The target was 6-carboxy-5,6,7,8-tetrahydropterin synthase.

Target sequence: MICLKEFDFDAAHFLPNYNGKCEHLHGHTYKLVVKVEGTPDHEGMVLDFVRFKNLVKELVVSKLDHAFINDILPQPSAENIAVWVWQQLETPLHGPNYHLFEVEVWETKTSGIIYRGETC

Starting nanobody, numbered sequentially rather than by an antibody scheme: EVQLQASGGGLVQAGGSLRLSCAASGSTDKIKLTAWYRQSPGKERELVAKSFRTYRKYADSVKGRFTISNDAAKNTVDLQMNSLKPEDTAVYYCNAQVLDSSRSSFRVYEVWGQGTQVTVSS

Every structure and change in binding described here was computed, not measured.

## Candidate 1: F106W

With F106W, the complex was predicted to be less stable than with the starting design, which remained the baseline (the best design so far). The binder's F106, in CDR3, rested against the target's D10, A11, A12 and H66. Tryptophan reached the same residues, but the binder's S101 and S102 lost their hydrogen bonds to H66. The larger ring may have nudged that part of the loop out of position.

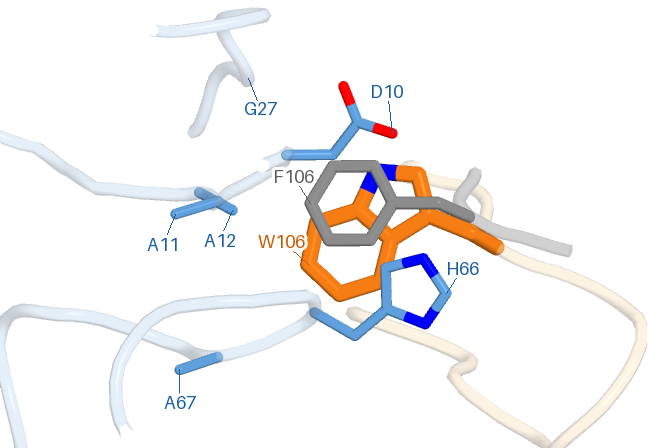
F106W near target residues D10, A11, A12 and H66, with the old side chain in gray, the new one in orange and the target's residues in blue. These views use one predicted model apiece and draw its polar contacts as dashes; the discussion ignores those that don't recur across predictions.

## Candidate 2: F106I

For the F106I variant, the predicted affinity held about steady, and the baseline stayed. Isoleucine covered the same target residues as phenylalanine. The backbone hydrogen bond from binder S102 to target H66 disappeared, but the backbones of binder R103 and S104 bonded to that histidine instead. A moderately sized hydrophobic side chain seemed sufficient here, even without a ring.

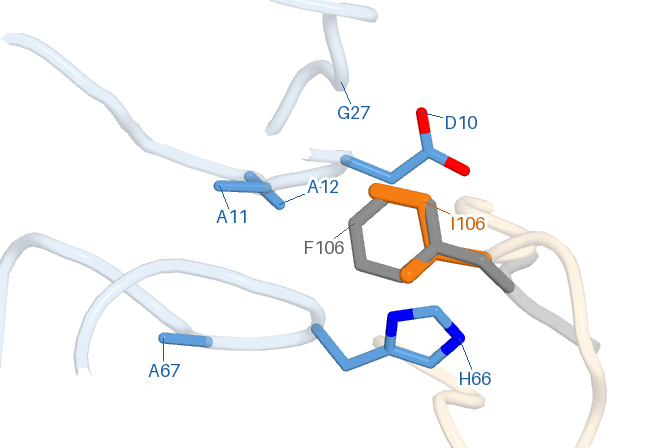
F106I beside the target's D10, A11, A12 and H66.

## Candidate 3: S105I

For S105I, the model expected binding to hold, and the mutation was not kept. Serine and isoleucine alike only grazed the target's H66 from this CDR3 position, so the added hydrophobic surface probably had little to bury itself against. Elsewhere, the binder's Y55 settled against target N17 and hydrogen-bonded to it, with no evident net benefit.

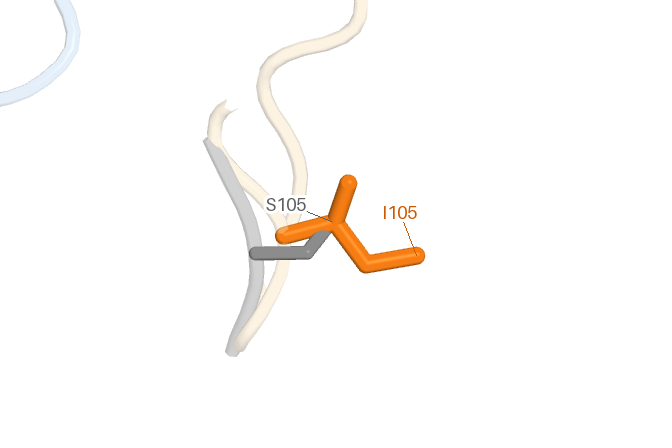
S105I, with no target residue near enough to be drawn.

## Candidate 4: K50N + K57R + F106H

The modelled interaction between the target and the K50N + K57R + F106H variant suffered badly, and no reliable bound structure emerged. In the baseline, both CDR2 lysines formed salt bridges with the target's E23, and K50 also bonded to its backbone. Asparagine gave up the charge and reach of K50, arginine kept a charge at 57, and histidine made 106 more polar. The harm could not be assigned to any one mutation.

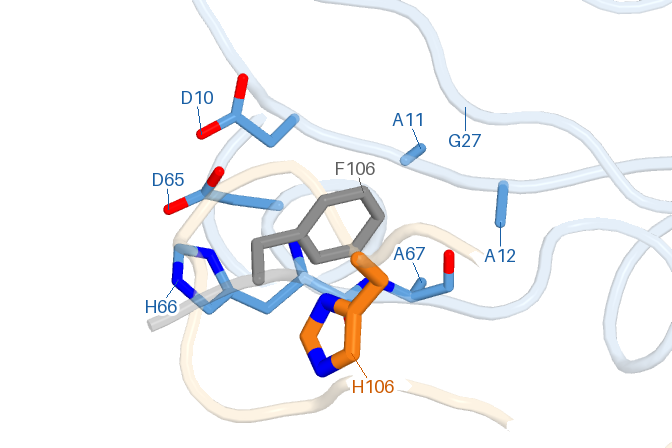
F106H laid onto the baseline's pose, near target residues D10, A11, A12 and H66.

## Candidate 5: Q97V

Once the binder acquired Q97V, the complex was expected to be less stable. Q97, in CDR3, had both leaned on the target's L25 and hydrogen-bonded to its backbone. Valine kept the packing, but its side chain could not make the bond, a likely reason for the decline. The binder's K32, L99 and V108 also lost touch with target L25, A12 and H26, respectively. A new salt bridge from K32 to target D71 did not compensate.

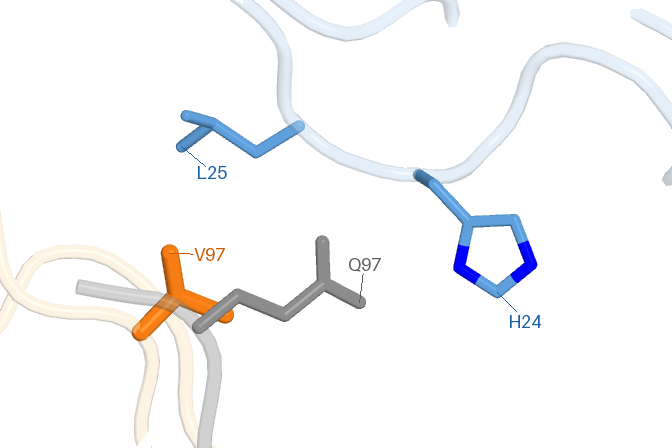
Q97V next to the target's H24 and L25.

## Candidate 6: F52L + Y55W + F106T

For F52L + Y55W + F106T, the predicted affinity declined sharply, and the binder could not be placed with confidence. In CDR2, F52 had nestled among the target's F14, F68 and N70, while Y55 lay against target F14 and P16 and bonded to the proline's backbone. This candidate removed one of those rings, enlarged the other and put a small polar residue at 106. Reshaping so much of the aromatic surface at once may have spoiled the fit.

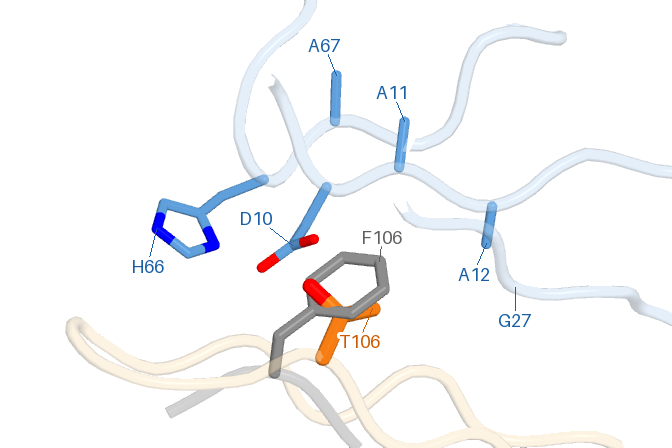
F106T with target residues D10, A11, A12 and H66.

## Candidate 7: Y55F + L99P + S101T

For Y55F + L99P + S101T, the model expected binding to fall steeply and found no convincing arrangement of the complex. The binder's Y55 lost its hydroxyl, and S101, which had bonded to the backbone of target H66, gained a methyl branch. L99 had held CDR3 against the target's A12 and F68. Proline restricts the backbone and could have distorted that loop, although it was not tested alone.

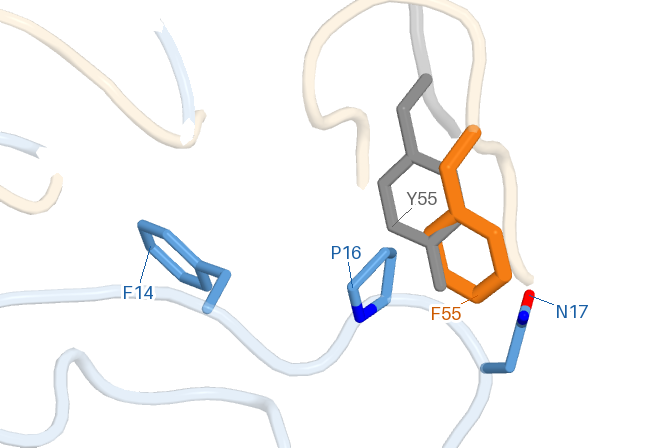
Y55F beside the target's F14, P16 and N17.

## Candidate 8: R53Y + Q97F + L99Y

With R53Y + Q97F + L99Y, the computed interaction suffered heavily, leaving the binding geometry uncertain. Tyrosine could not reproduce the salt bridge from R53, in CDR2, to the target's D71. Nor could phenylalanine supply the hydrogen bond from binder Q97 to target L25. Together with the tyrosine at 99, these mutations brought in considerable bulk, so both crowding and lost polar bonds were plausible causes.

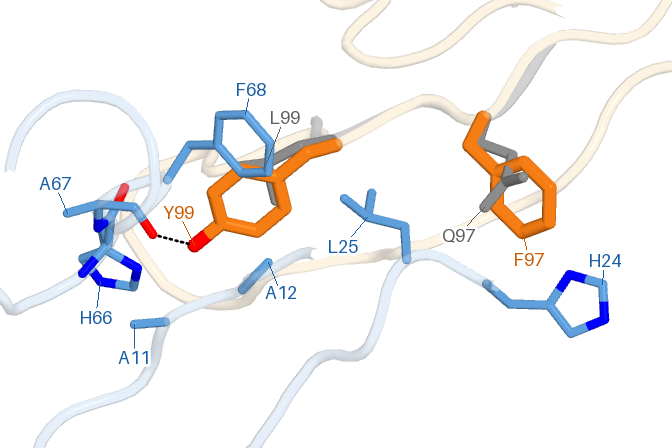
L99Y and Q97F near target residues A12, H24, L25, H66 and F68.

## Candidate 9: F52V + L99F + S105I

With F52V + L99F + S105I, the complex was predicted to be about as stable as before, so the baseline stood. The smaller V52 kept the target's F14 but no longer reached F68 or N70. The larger F99 held on to target A12 and F68 and spread to A11, H66 and A67, while I105 made no lasting contact.

The surroundings shifted too. The binder's R53 picked up target F68 and N70, for example, while its L33 lost target L25 and its S102 lost the bond to H66. Gains and losses may have roughly cancelled.

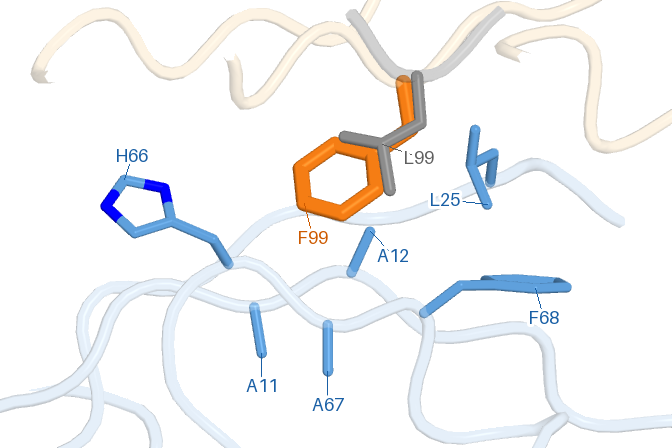
L99F among the target's A11, A12, H66, A67 and F68.

## Candidate 10: L99N

For the L99N variant, the predicted affinity declined drastically, and no dependable bound structure was found. Asparagine is not far from leucine in size, but its amide needs hydrogen-bond partners, which the side chains of the target's A12 and F68 could not provide. Because this mutation came alone, it strongly suggested that position 99 needed a hydrophobic residue.

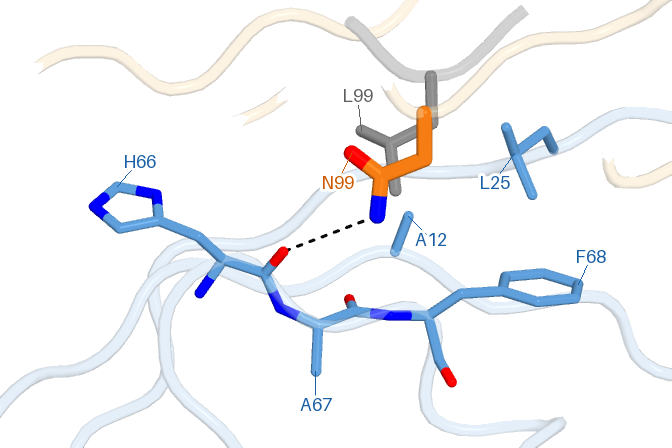
L99N near target residues A12, L25, H66 and F68.

## Candidate 11: F52M + R53N + F106R

For F52M + R53N + F106R, the model expected a large fall in binding and could not settle on a placement. The binder gave up the ring that met target F14 and F68, along with the charge that paired with target D71. Arginine at 106 might look like a partner for the target's D10, but the same patch included the nonpolar A11 and A12. Any of these changes could have contributed.

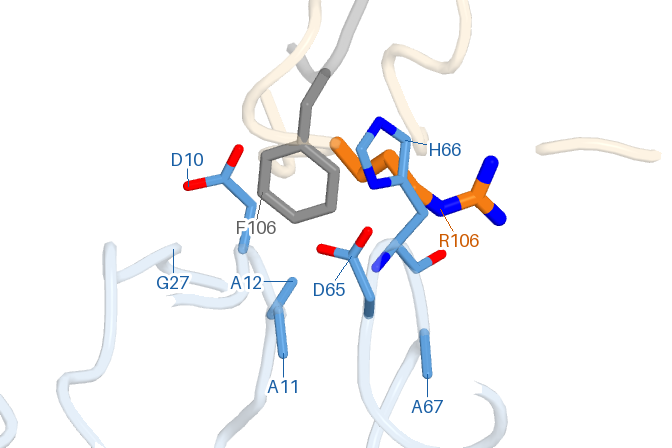
F106R laid onto the baseline's pose, beside the target's D10, A11, A12 and H66.

## Candidate 12: K57Q

The interaction between the target and the K57Q variant was predicted to benefit, and this became the new baseline. K57, in CDR2, had lain against the target's E23 and formed a salt bridge with it. Glutamine instead hydrogen-bonded to the backbone of target G20. The binder's L47 and K50 gained contact with target C22 and F14, respectively, and its R53 bonded to the backbone of target N70, although its V108 lost target H26.

Since K50 already paired with E23 in the starting design, a second lysine there may have added little, leaving a neutral hydrogen-bonding residue the better fit.

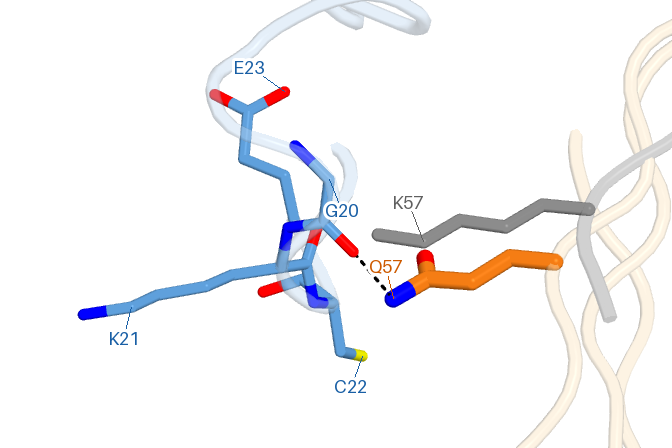
K57Q with target residues G20, K21, C22 and E23.

## Candidate 13: S101V + S102T + F106A

When S101V + S102T + F106A was added to the K57Q baseline, the complex was predicted to be far less stable, with no trustworthy pose. All three CDR3 residues had engaged the target's H66. Valine removed the hydroxyl at 101, threonine added a branch at 102, and alanine stripped away the ring that also covered target D10, A11 and A12. Together they probably left the loop with too little grip.

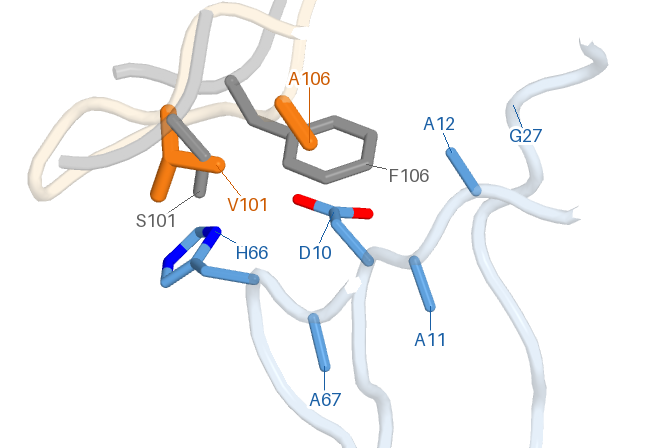
F106A and S101V near the target's D10, A11, A12, H66 and A67.

## Candidate 14: R53Y + S101M + S105G

For R53Y + S101M + S105G, the computed affinity declined greatly. The binder's Y53 hydrogen-bonded to target D71, but arginine's salt bridge and its hold on target N70 were gone. M101 touched the target's H66 and A67 without serine's hydrogen bond, and G105 stayed at the fringe. Meanwhile, binder F106 shifted from target A12 and H66 toward G27 and H28. Weaker polar anchoring in both loops was a reasonable explanation.

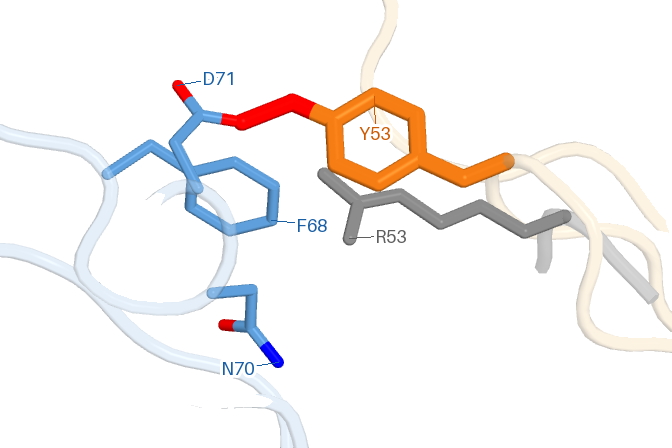
R53Y beside target residues F68, N70 and D71.

## Candidate 15: S101L

For S101L, the model expected binding to fall. Like methionine, leucine lay against the target's H66 and A67 but lost the hydrogen bond to the H66 backbone. The binder's F106 also gained contact with target G27. The extra packing was apparently worth less than serine's small, well-placed hydroxyl.

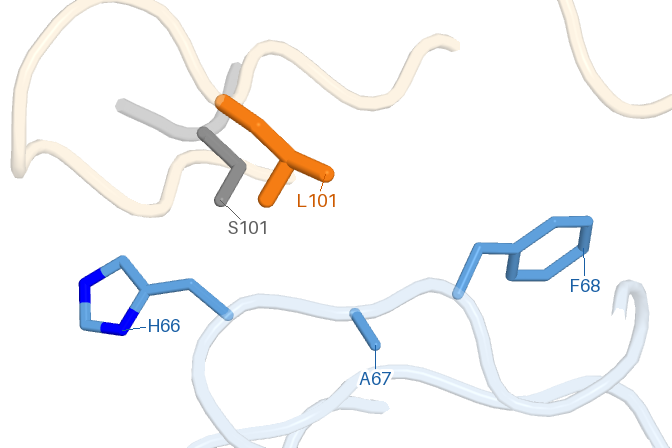
S101L next to the target's H66, A67 and F68.

## Candidate 16: L99F

With L99F as the only addition to the baseline, the predicted interaction suffered. The ring kept the target's A12 and reached A11, H66 and A67, but lost leucine's contact with F68. The binder's F106, in turn, left target H66 and touched G27. The two phenylalanines may have competed for space beside H66, so a wider footprint did not mean a better fit.

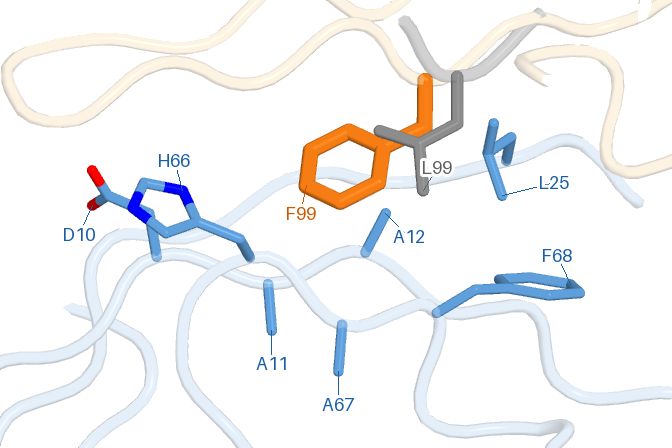
L99F with target residues A11, A12, H66, A67 and F68.

## Candidate 17: F52M

With F52M, the complex was expected to be less stable, and K57Q remained the only mutation carried forward. Methionine met the same target residues as phenylalanine: F14, F68 and N70. Elsewhere, binder L47 lost target C22 and binder S101 added packing against target H66. These contacts did not clearly explain the result, though a flat, rigid ring may suit the target's phenylalanines better than a flexible chain.

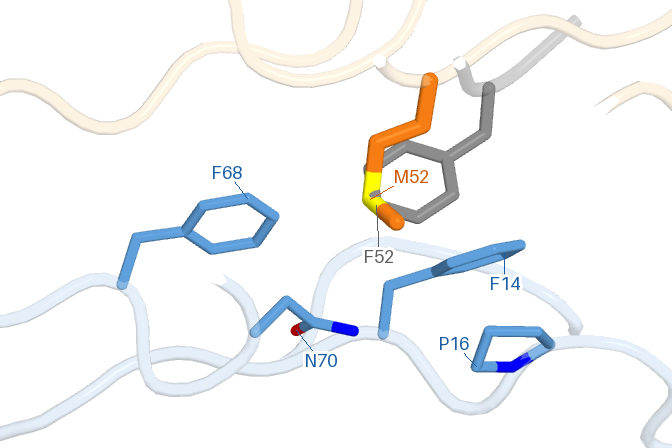
F52M among the target's F14, P16, F68 and N70.

## Candidate 18: L33I + L99F + R103P

For L33I + L99F + R103P, the model expected binding to rise, and all three mutations joined the baseline. I33, in CDR1, kept leucine's contacts with the target's F14 and L25, and P103, like arginine, only brushed target H66. This time F99 reached target H66 and A67 while retaining both A12 and F68. The binder's F106 stayed on H66 and added target G27, and S101 made a further hydrogen bond to H66. In exchange, binder L47 lost target C22, and binder E110 lost its bond to target H24.

Because L99F alone had been unfavorable, the gain seemed to depend on one or both of its companions. Proline may have stiffened CDR3, or isoleucine may have adjusted the nearby packing, but neither was tested separately.

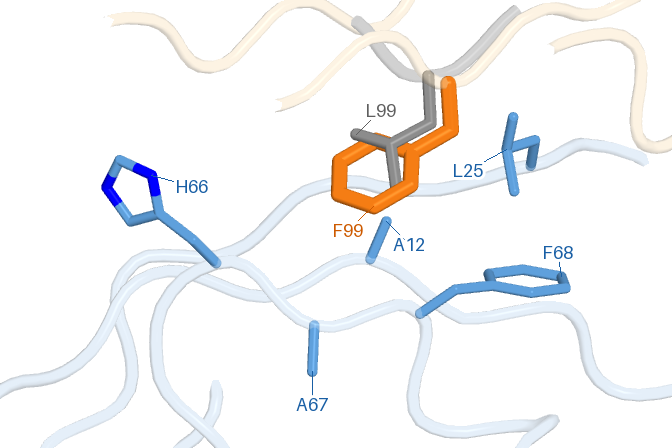
L99F beside target residues A12, L25, H66, A67 and F68.

## The final design

The best design carried L33I + K57Q + L99F + R103P. It was predicted to bind far better than the starting nanobody, with moderate confidence in the modelled interface.

Final sequence: EVQLQASGGGLVQAGGSLRLSCAASGSTDKIKITAWYRQSPGKERELVAKSFRTYRQYADSVKGRFTISNDAAKNTVDLQMNSLKPEDTAVYYCNAQVFDSSPSSFRVYEVWGQGTQVTVSS

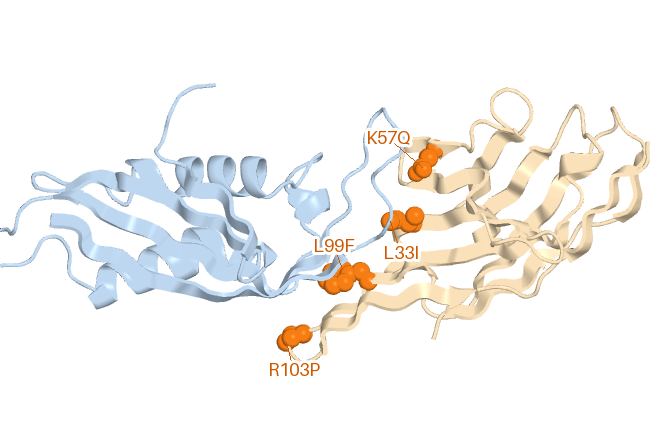
The whole final complex, with the target in pale blue, the binder in pale orange and the side chains that differ from the start as orange spheres.

## What this target wants from a binder

The predictions favored hydrophobic cover over the target's A12, F14, P16, L25 and F68. On the binder, that meant aromatic rings at 52 and 55, aliphatic side chains at 33 and 108, and phenylalanine or isoleucine at 106. Position 99 suited leucine, with phenylalanine appearing in an improved design only alongside L33I + R103P.

They also favored specific polar anchors: binder K50 toward target E23, R53 toward target N70 and D71, Q97 to the backbone of target L25, and S101 and the S102 backbone to target H66. Neutral glutamine did better than lysine at 57, although it was not among the final design's main contacts. Binder positions 103 and 105 stayed at the edge of the interface.

The clearest things to avoid, according to the predictions, were polar asparagine at 99, oversized tryptophan at 106, flexible methionine at 52, and hydrophobic replacements that sacrificed the hydrogen bonds at 97 or 101. Changing several contact residues at once usually brought a large predicted loss.